The target is a hydrogenase maturation protease from an Acidimicrobiia bacterium.

Target sequence: MGETAVVCVGNPARSDDGVGSLIAEELSRSPVPVPVHRCNGEPGELLDLWRHLDRVILVDAVVTGRSEPGTVHVLHAGSEPLPVVSHASSHGIGVPESIELARSLQQLPGDVRLVGIEAGSLEAGTELTPAVRAAIPDAVAQILAEIEDA

Starting minibinder: SLFDLHIRYLLARMIRSLSPSDVLALLEFLRRVDRAETEEEARRAVESFEAFLRREGIPGVRIEVEPYDPANQ

Backbone model:
Amino acid sequence: MGETAVVCVGNPARSDDGVGSLIAEELSRSPVPVPVHRCNGEPGELLDLWRHLDRVILVDAVVTGRSEPGTVHVLHAGSEPLPVVSHASSHGIGVPESIELARSLQQLPGDVRLVGIEAGSLEAGTELTPAVRAAIPDAVAQILAEIEDA
Amino acid sequence: SLFDLHIRYLLARMIRSLSPSDVLALLEFLRRVDRAETEEEARRAVESFEAFLRREGIPGVRIEVEPYDPANQ
Repeated sequence: MGETAVVCVGNPARSDDGVGSLIAEELSRSPVPVPVHRCNGEPGELLDLWRHLDRVILVDAVVTGRSEPGTVHVLHAGSEPLPVVSHASSHGIGVPESIELARSLQQLPGDVRLVGIEAGSLEAGTELTPAVRAAIPDAVAQILAEIEDA
Repeated sequence: SLFDLHIRYLLARMIRSLSPSDVLALLEFLRRVDRAETEEEARRAVESFEAFLRREGIPGVRIEVEPYDPANQ
């Protein structure tokens, strides 16, 4: 098995993506068998973190509009682009775009997984809705499963 | 980053049509904006990148930069 890492994407100072940071905090409370990184979503930093990995597990809020807030999605993008999703924190260049930038530079890991947490209304302030906060244990369990998946 | 960046019409499918050199220029531009400490620094990065896009013949990209305001999230 090659090198695997988890990258929790989000910027708590920007009210649109606190869930990734909270998941990183939760993961830090126990031994996790791979590195866990935090990233504010800047594309160059994402590429720097993942360019030498065999598998990257990305963690971020997503807005599909088709699932209840707190729904945990697993999406794959190694050989195929991610489905188009909206990000609660996206300002034009989000994770799907960063993946395509990395792919065009031949710097994308062969195994890319996004553990996305469906965001509800994150319009006011920095706090997550109860449903998204309540989803954190399930998201952590899913991340651990993705680390161990063959 | 102290600045919000709004790039209109840069969709994932448009990224697939960019050359590797265009992608590297975009990444450098994004990094410059992320690290900018003044509005002047951010505007210079935008102007430089817009000039690059014109030289490369890439139409339809519009770039706006404004100070970050959490109340507008």

None of these binders has been made or tested, so every structure and binding effect is a prediction.

We begin with L5->F/A12->K/I15->V, and the binder is predicted to hold the target far more loosely. In the starting design, binder I15 rests against target E97, E100 and L101, while L5 and A12 only graze the surface. Valine may be too short to keep that packing, but the variant has no reliable pose to check.

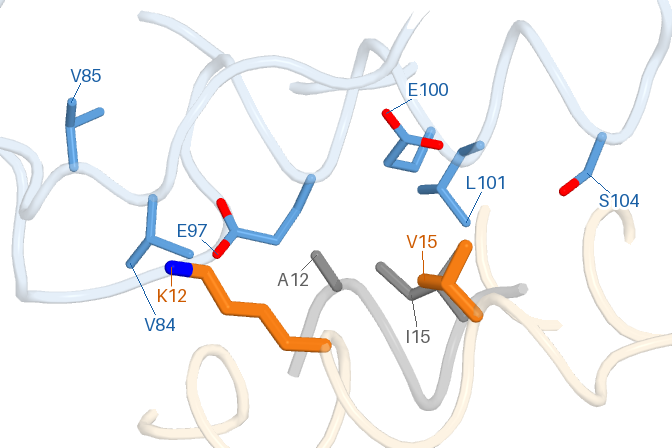
I15->V and A12->K near target E97, E100 and L101, with old side chains in gray, new ones in orange and target residues in blue. These views use one predicted model apiece and draw its polar contacts as dashes; the text counts only contacts that most of the models share.

In the A12->H/L27->W variant, predicted recognition is much poorer than in the running best, still the starting design. L27, on the binder's second helix, sits against target P43. Tryptophan could be too bulky there, though the model cannot place this binder with confidence and the histidine may contribute.

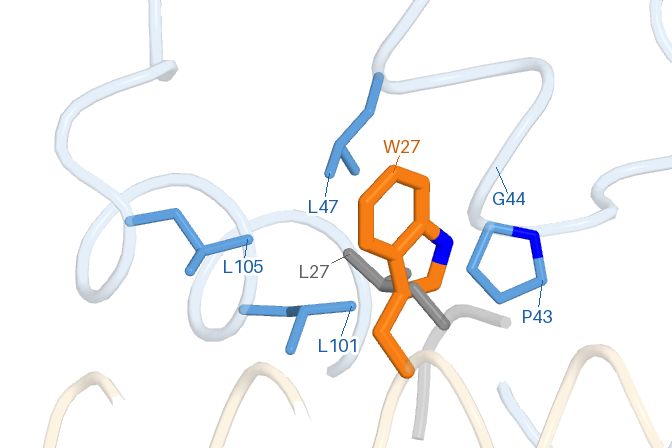
L27->W beside target P43, L47, L101 and L105.

With L5->Y/L30->H, the binder is expected to underperform the running best badly. Binder L30 makes nonpolar contact with target P43 and I93, and L5, on the first strand, brushes target H91. Both become polar rings, and with no dependable pose we cannot tell which change matters.

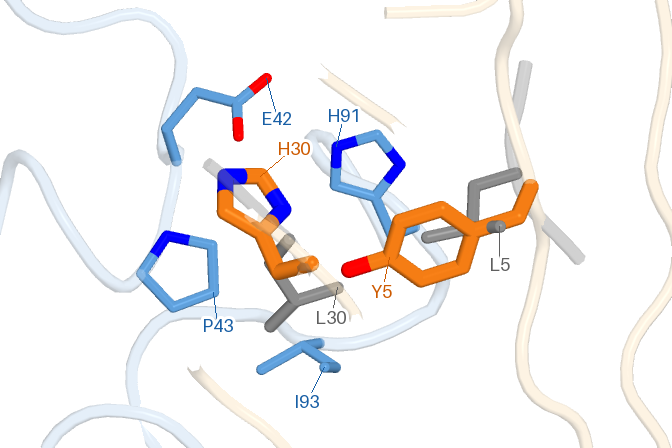
L30->H and L5->Y with target E42, P43, H91 and I93.

For the binder carrying F3->Y/V23->F/L27->S, modelled association is strongly disfavored. Binder F3 hydrogen-bonds to target R14 through its backbone, which tyrosine could also do. The helix mutations look more disruptive, putting a large ring where V23 meets target L101 and L105 and stripping L27 of its nonpolar bulk. No convincing pose emerges.

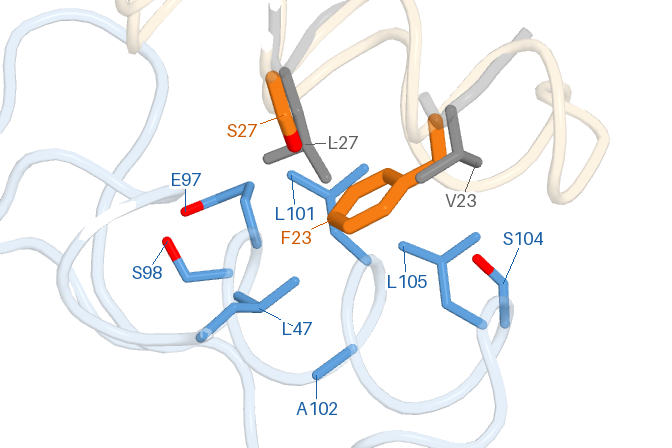
V23->F and L27->S near target L47, L101 and L105, with the variant laid onto the earlier pose.

Next comes S1->R/L27->S/Y68->F, predicted to bind much more loosely. Binder S1 and Y68 both lie by target R14, so the new arginine could meet a like charge. The binding mode is again unresolved, and the mutation shared with the previous round, L27->S, suggests that position needs its hydrophobic side chain.

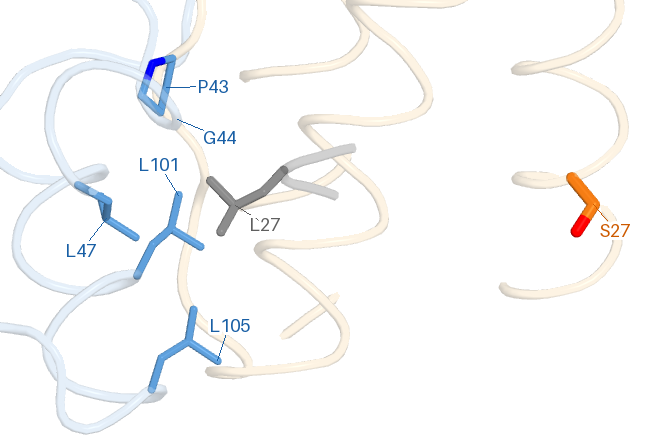
L27->S near target P43, L47 and L101, with the variant superposed on the earlier pose.

In the D4->N/L5->I/I15->T variant, computed recognition falls far below the running best. Asparagine lacks the charge for binder D4's salt bridge to target R14, and threonine offers less nonpolar surface than I15 to target L101. Either might hurt, but there is no trustworthy pose to separate them from the change at L5.

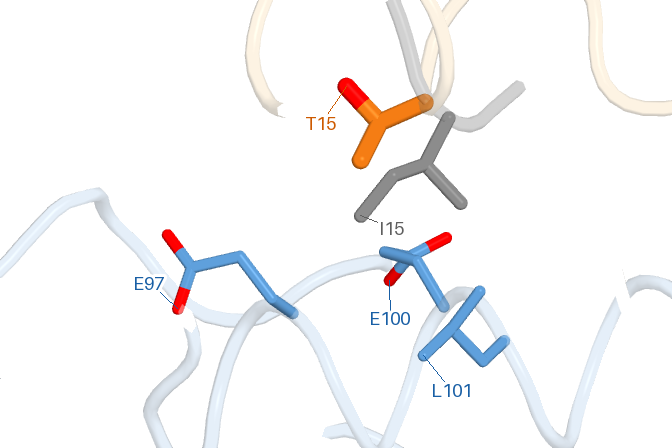
I15->T by target E97, E100 and L101, with the variant laid onto the earlier pose.

Given A12->R/V23->A, the binder is predicted to outperform the running best, and both mutations carry forward. Where alanine hardly reached the target, R12 lies against target E97 and hydrogen-bonds to the backbone of G92. The smaller A23 keeps target L105 but gives up L101.

The pose also shifts. Binder L27 moves from target P43 to L101 and L105, R16 meets target E100, and the D4 salt bridge disappears. Arginine plausibly suits this acidic patch while alanine lets the helix resettle, though neither is tested alone.

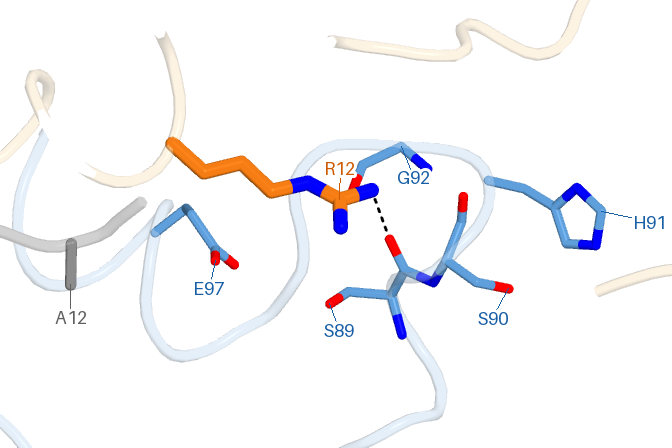
A12->R near target G92 and E97, with the old binder laid onto the new pose.

For D4->R/L24->S/L27->S, predicted association is heavily disfavored relative to the new running best. Binder L27 now nestles among target L47, L101 and L105, and serine leaves only glancing contact with L47 and L105. Positions 4 and 24 contribute little before or after, so the loss of leucine packing at 27 is the likeliest cause.

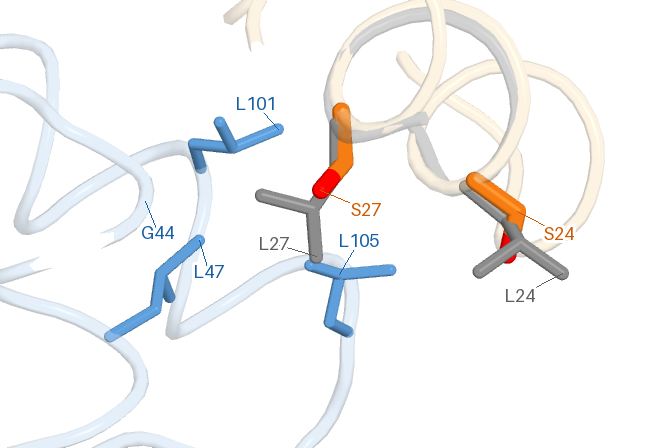
L27->S and L24->S facing target G44, L47, L101 and L105.

With L24->E/L26->N, modelled binding is far looser, and no pose is reliable. Binder L24 only skims target L105, but L26 presses on target I93 and L101. A polar amide probably fits poorly against those greasy side chains.

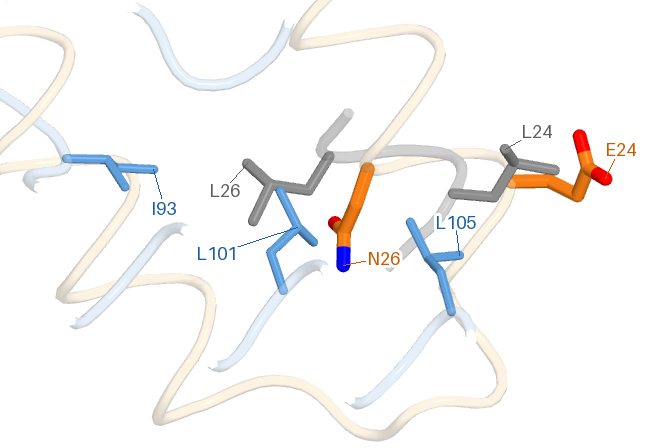
L26->N and L24->E near target I93, L101 and L105, with the variant superposed on the earlier pose.

In the L30->S/P70->F variant, predicted recognition is poorer than in the running best. Binder S30 hydrogen-bonds to target E42 but abandons leucine's packing on P43 and I93, while F70 loses proline's faint contact with target A13. The pose shifts, and R12 lets go of target G92. The new hydrogen bond apparently does not repay these losses.

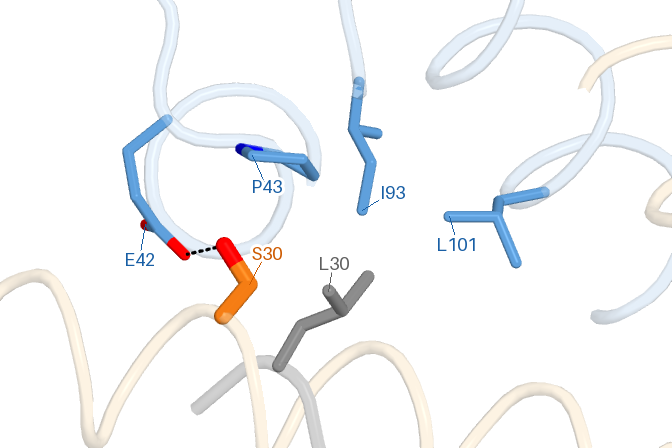
L30->S among target E42, P43, I93 and L101.

The binder with D4->H/E47->R/E50->R is computed to outperform the running best and takes its place. None of these positions holds a steady target contact before or after, and 47 and 50 lie on the binder's third helix. Elsewhere, binder R12 trades its bond to target G92 for packing on P96, and the I15 backbone bonds to target S104. A more positive binder might suit the target's acidic face, but the contacts do not explain the gain.

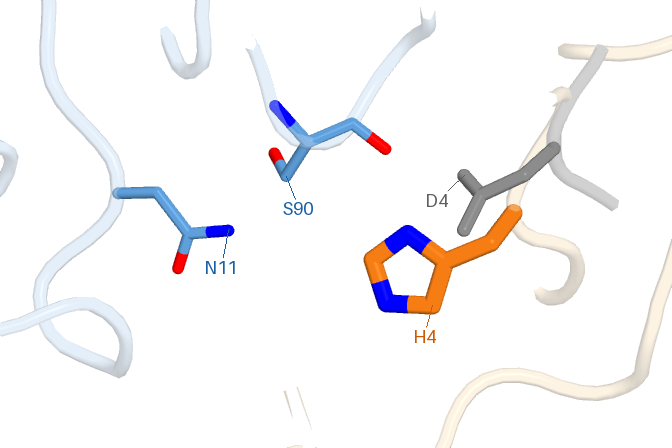
D4->H with target N11 and S90.

For the binder carrying R13->E/L24->Q/L30->H, predicted association is strongly favored, making it the running best. Binder E13 stays off the target, and Q24 grazes target L105 as leucine did. H30 keeps the packing on target P43 and I93 and adds a hydrogen bond to the I93 backbone. Meanwhile, binder L5 forms backbone-to-backbone bonds with target S90 and H91, and I7 leaves target I93.

Histidine seems to supply both the bulk that serine lacked and a polar group that leucine lacks. It cannot take sole credit, and its poor predicted showing alongside L5->Y suggests that context matters.

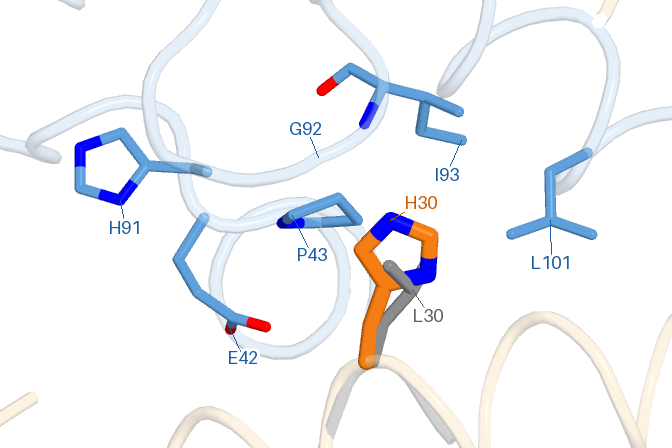
L30->H with target P43, H91, G92 and I93.

After L10->V/I15->N/L26->V, the binder is expected to hold on far more loosely. Binder I15 spans target I93, E97, E100 and L101, whereas asparagine keeps only E100. V26 still reaches target L101, and V10 drops a marginal contact. The pose shifts and L5's backbone pairing comes undone, plausibly because position 15 no longer anchors the first helix.

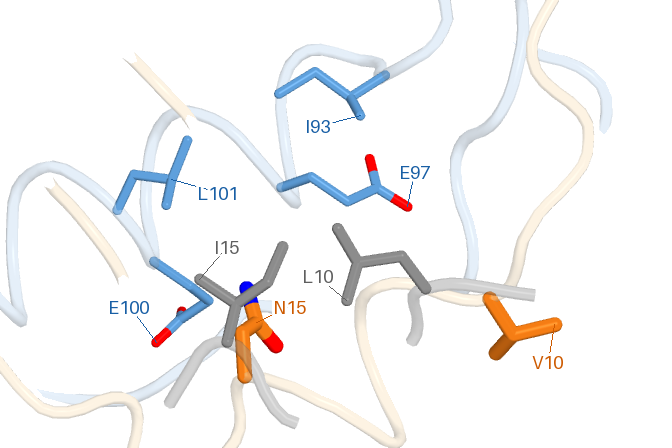
I15->N and L10->V near target I93, E97, E100 and L101.

In the L5->N/A23->G/R31->P variant, modelled recognition is much poorer, with no credible pose. Binder L5 lies along target H91 and G92, A23 touches target S104 and L105, and R31 forms a salt bridge with target D48. Proline removes that charge, and both it and glycine tend to destabilize helices, so the second helix itself may suffer.

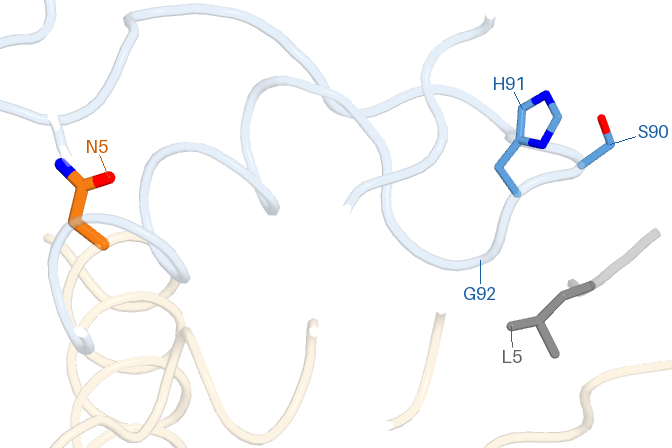
L5->N beside target S90, H91 and G92, with the variant laid onto the earlier pose.

With L10->F/R31->N/Q73->L, the binder is predicted to fall well short of the running best. Short, neutral N31 loses the salt bridge to target D48 and only skims G44. F10 finds no steady partner, and the terminal L73 gives up glutamine's contact with target A13. Binder R12 gains a salt bridge to target E97, but that seemingly cannot offset the losses, which include L5's bonds to target S90 and H91.

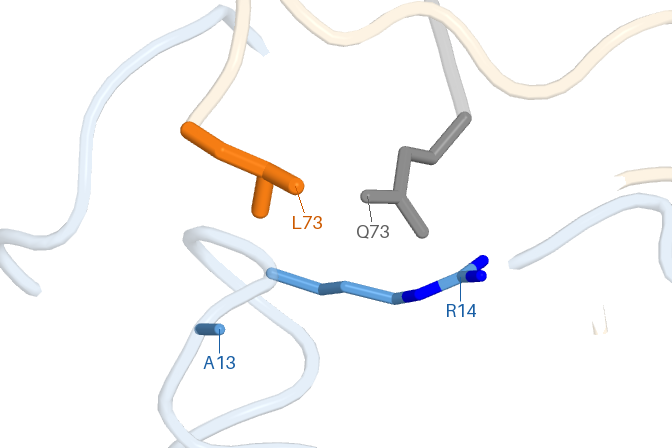
Q73->L near target A13 and R14, with the old binder laid onto the new pose.

For I7->Q/R12->L/A71->V, computed association is strongly disfavored. In the running best, binder R12 reaches the backbone of target L82 and V84. Leucine still rests on target P96 and E97, but its side chain cannot hydrogen-bond. Q7 loses isoleucine's contact with target G92, L5's pairing goes too, and position 71 stays uninvolved. The damage probably comes from position 12, position 7 or both.

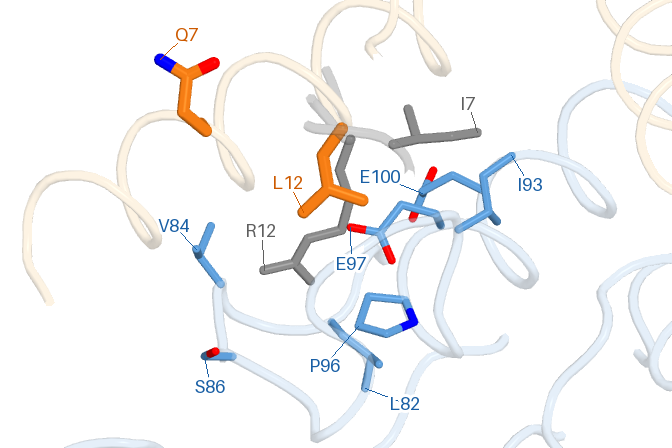
R12->L and I7->Q with target L82, V84, I93, P96 and E97.

The I15->Y/L27->I binder is predicted to bind much more loosely, although both replacements are largely hydrophobic. Binder Y15 keeps target E97, E100 and L101 but loses I93 and the backbone bond to S104. I27 retains target L47 and L101 but misses L105, and the first strand loses some of its hydrogen bonds to the target. Shape appears to matter as well as greasiness.

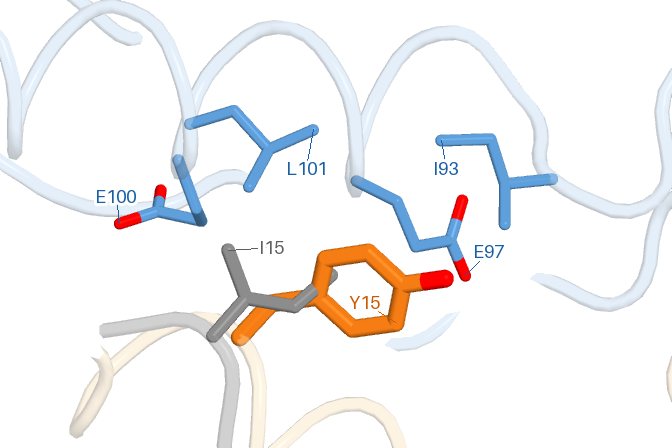
I15->Y against target I93, E97, E100 and L101.

In the A23->E/L27->E/Q73->H variant, predicted recognition is far below the running best. Binder A23 and L27 both rest on target L105, and L27 also meets L47 and L101. Burying carboxylates against these leucines would be costly, a likelier culprit than the change at the tail, though no firm pose confirms it.

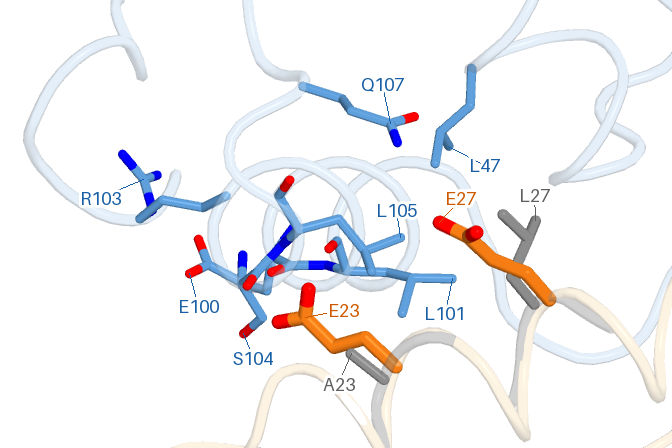
L27->E and A23->E near target L47, L101, S104 and L105, with the variant superposed on the earlier pose.

With R12->L/H30->L/D34->Y, the binder is expected to underperform the running best by a wide margin. Binder L12 keeps its packing but loses the bonds to target L82 and V84, and L30 touches target P43 without packing on or bonding to I93. Y34 removes a like-charge pairing with target E42, which gains a salt bridge from binder R35. Yet L5's bonds to target S90 and H91 vanish, and the lost hydrogen bonds seem to outweigh the better charge match.

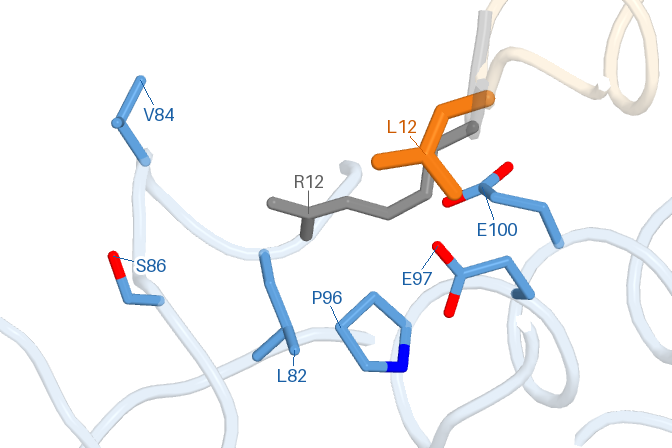
R12->L near target L82, V84, P96, E97 and E100.

The best design overall carries D4->H/A12->R/R13->E/V23->A/L24->Q/L30->H/E47->R/E50->R. It has a confidently modelled interface and is predicted to bind far better than the start.

Final sequence: SLFHLHIRYLLREMIRSLSPSDAQALLEFHRRVDRAETEEEARRAVRSFRAFLRREGIPGVRIEVEPYDPANQ

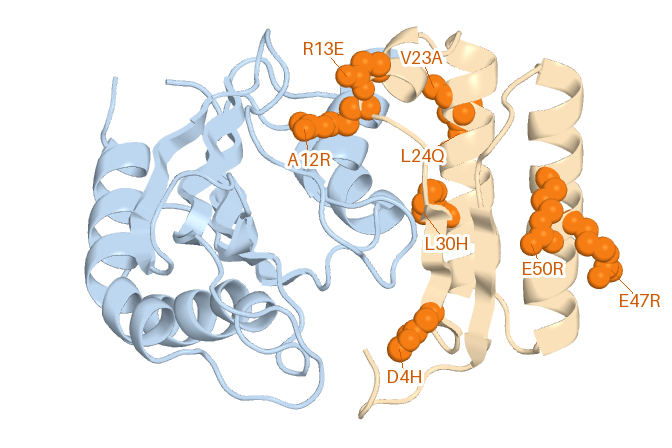
The whole final complex, with the target in pale blue, the binder in pale orange and side chains that differ from the start as orange spheres.

Because mutations always came in groups, each position's preference is an inference. The predictions favor a closely fitted hydrophobic core against target L47, I93, L101 and L105, made of binder I15, L26 and L27, with a small alanine at 23. Around it, they favor side chains that both pack and make polar contacts: binder R12 reaching the backbone of target L82 and V84, H30 bonding to target I93, and R31 pairing with target D48. They also favor keeping binder L5 and I7, with the first strand hydrogen-bonded along target S89 to G92, a pairing that frays in many variants predicted to be weaker.

The changes to avoid, by the same predictions, are polar, charged or differently shaped residues in the core, glycine or proline at 23 and 31 in the second helix, and swaps at 12 or 30 that keep some packing but give up the hydrogen bonds.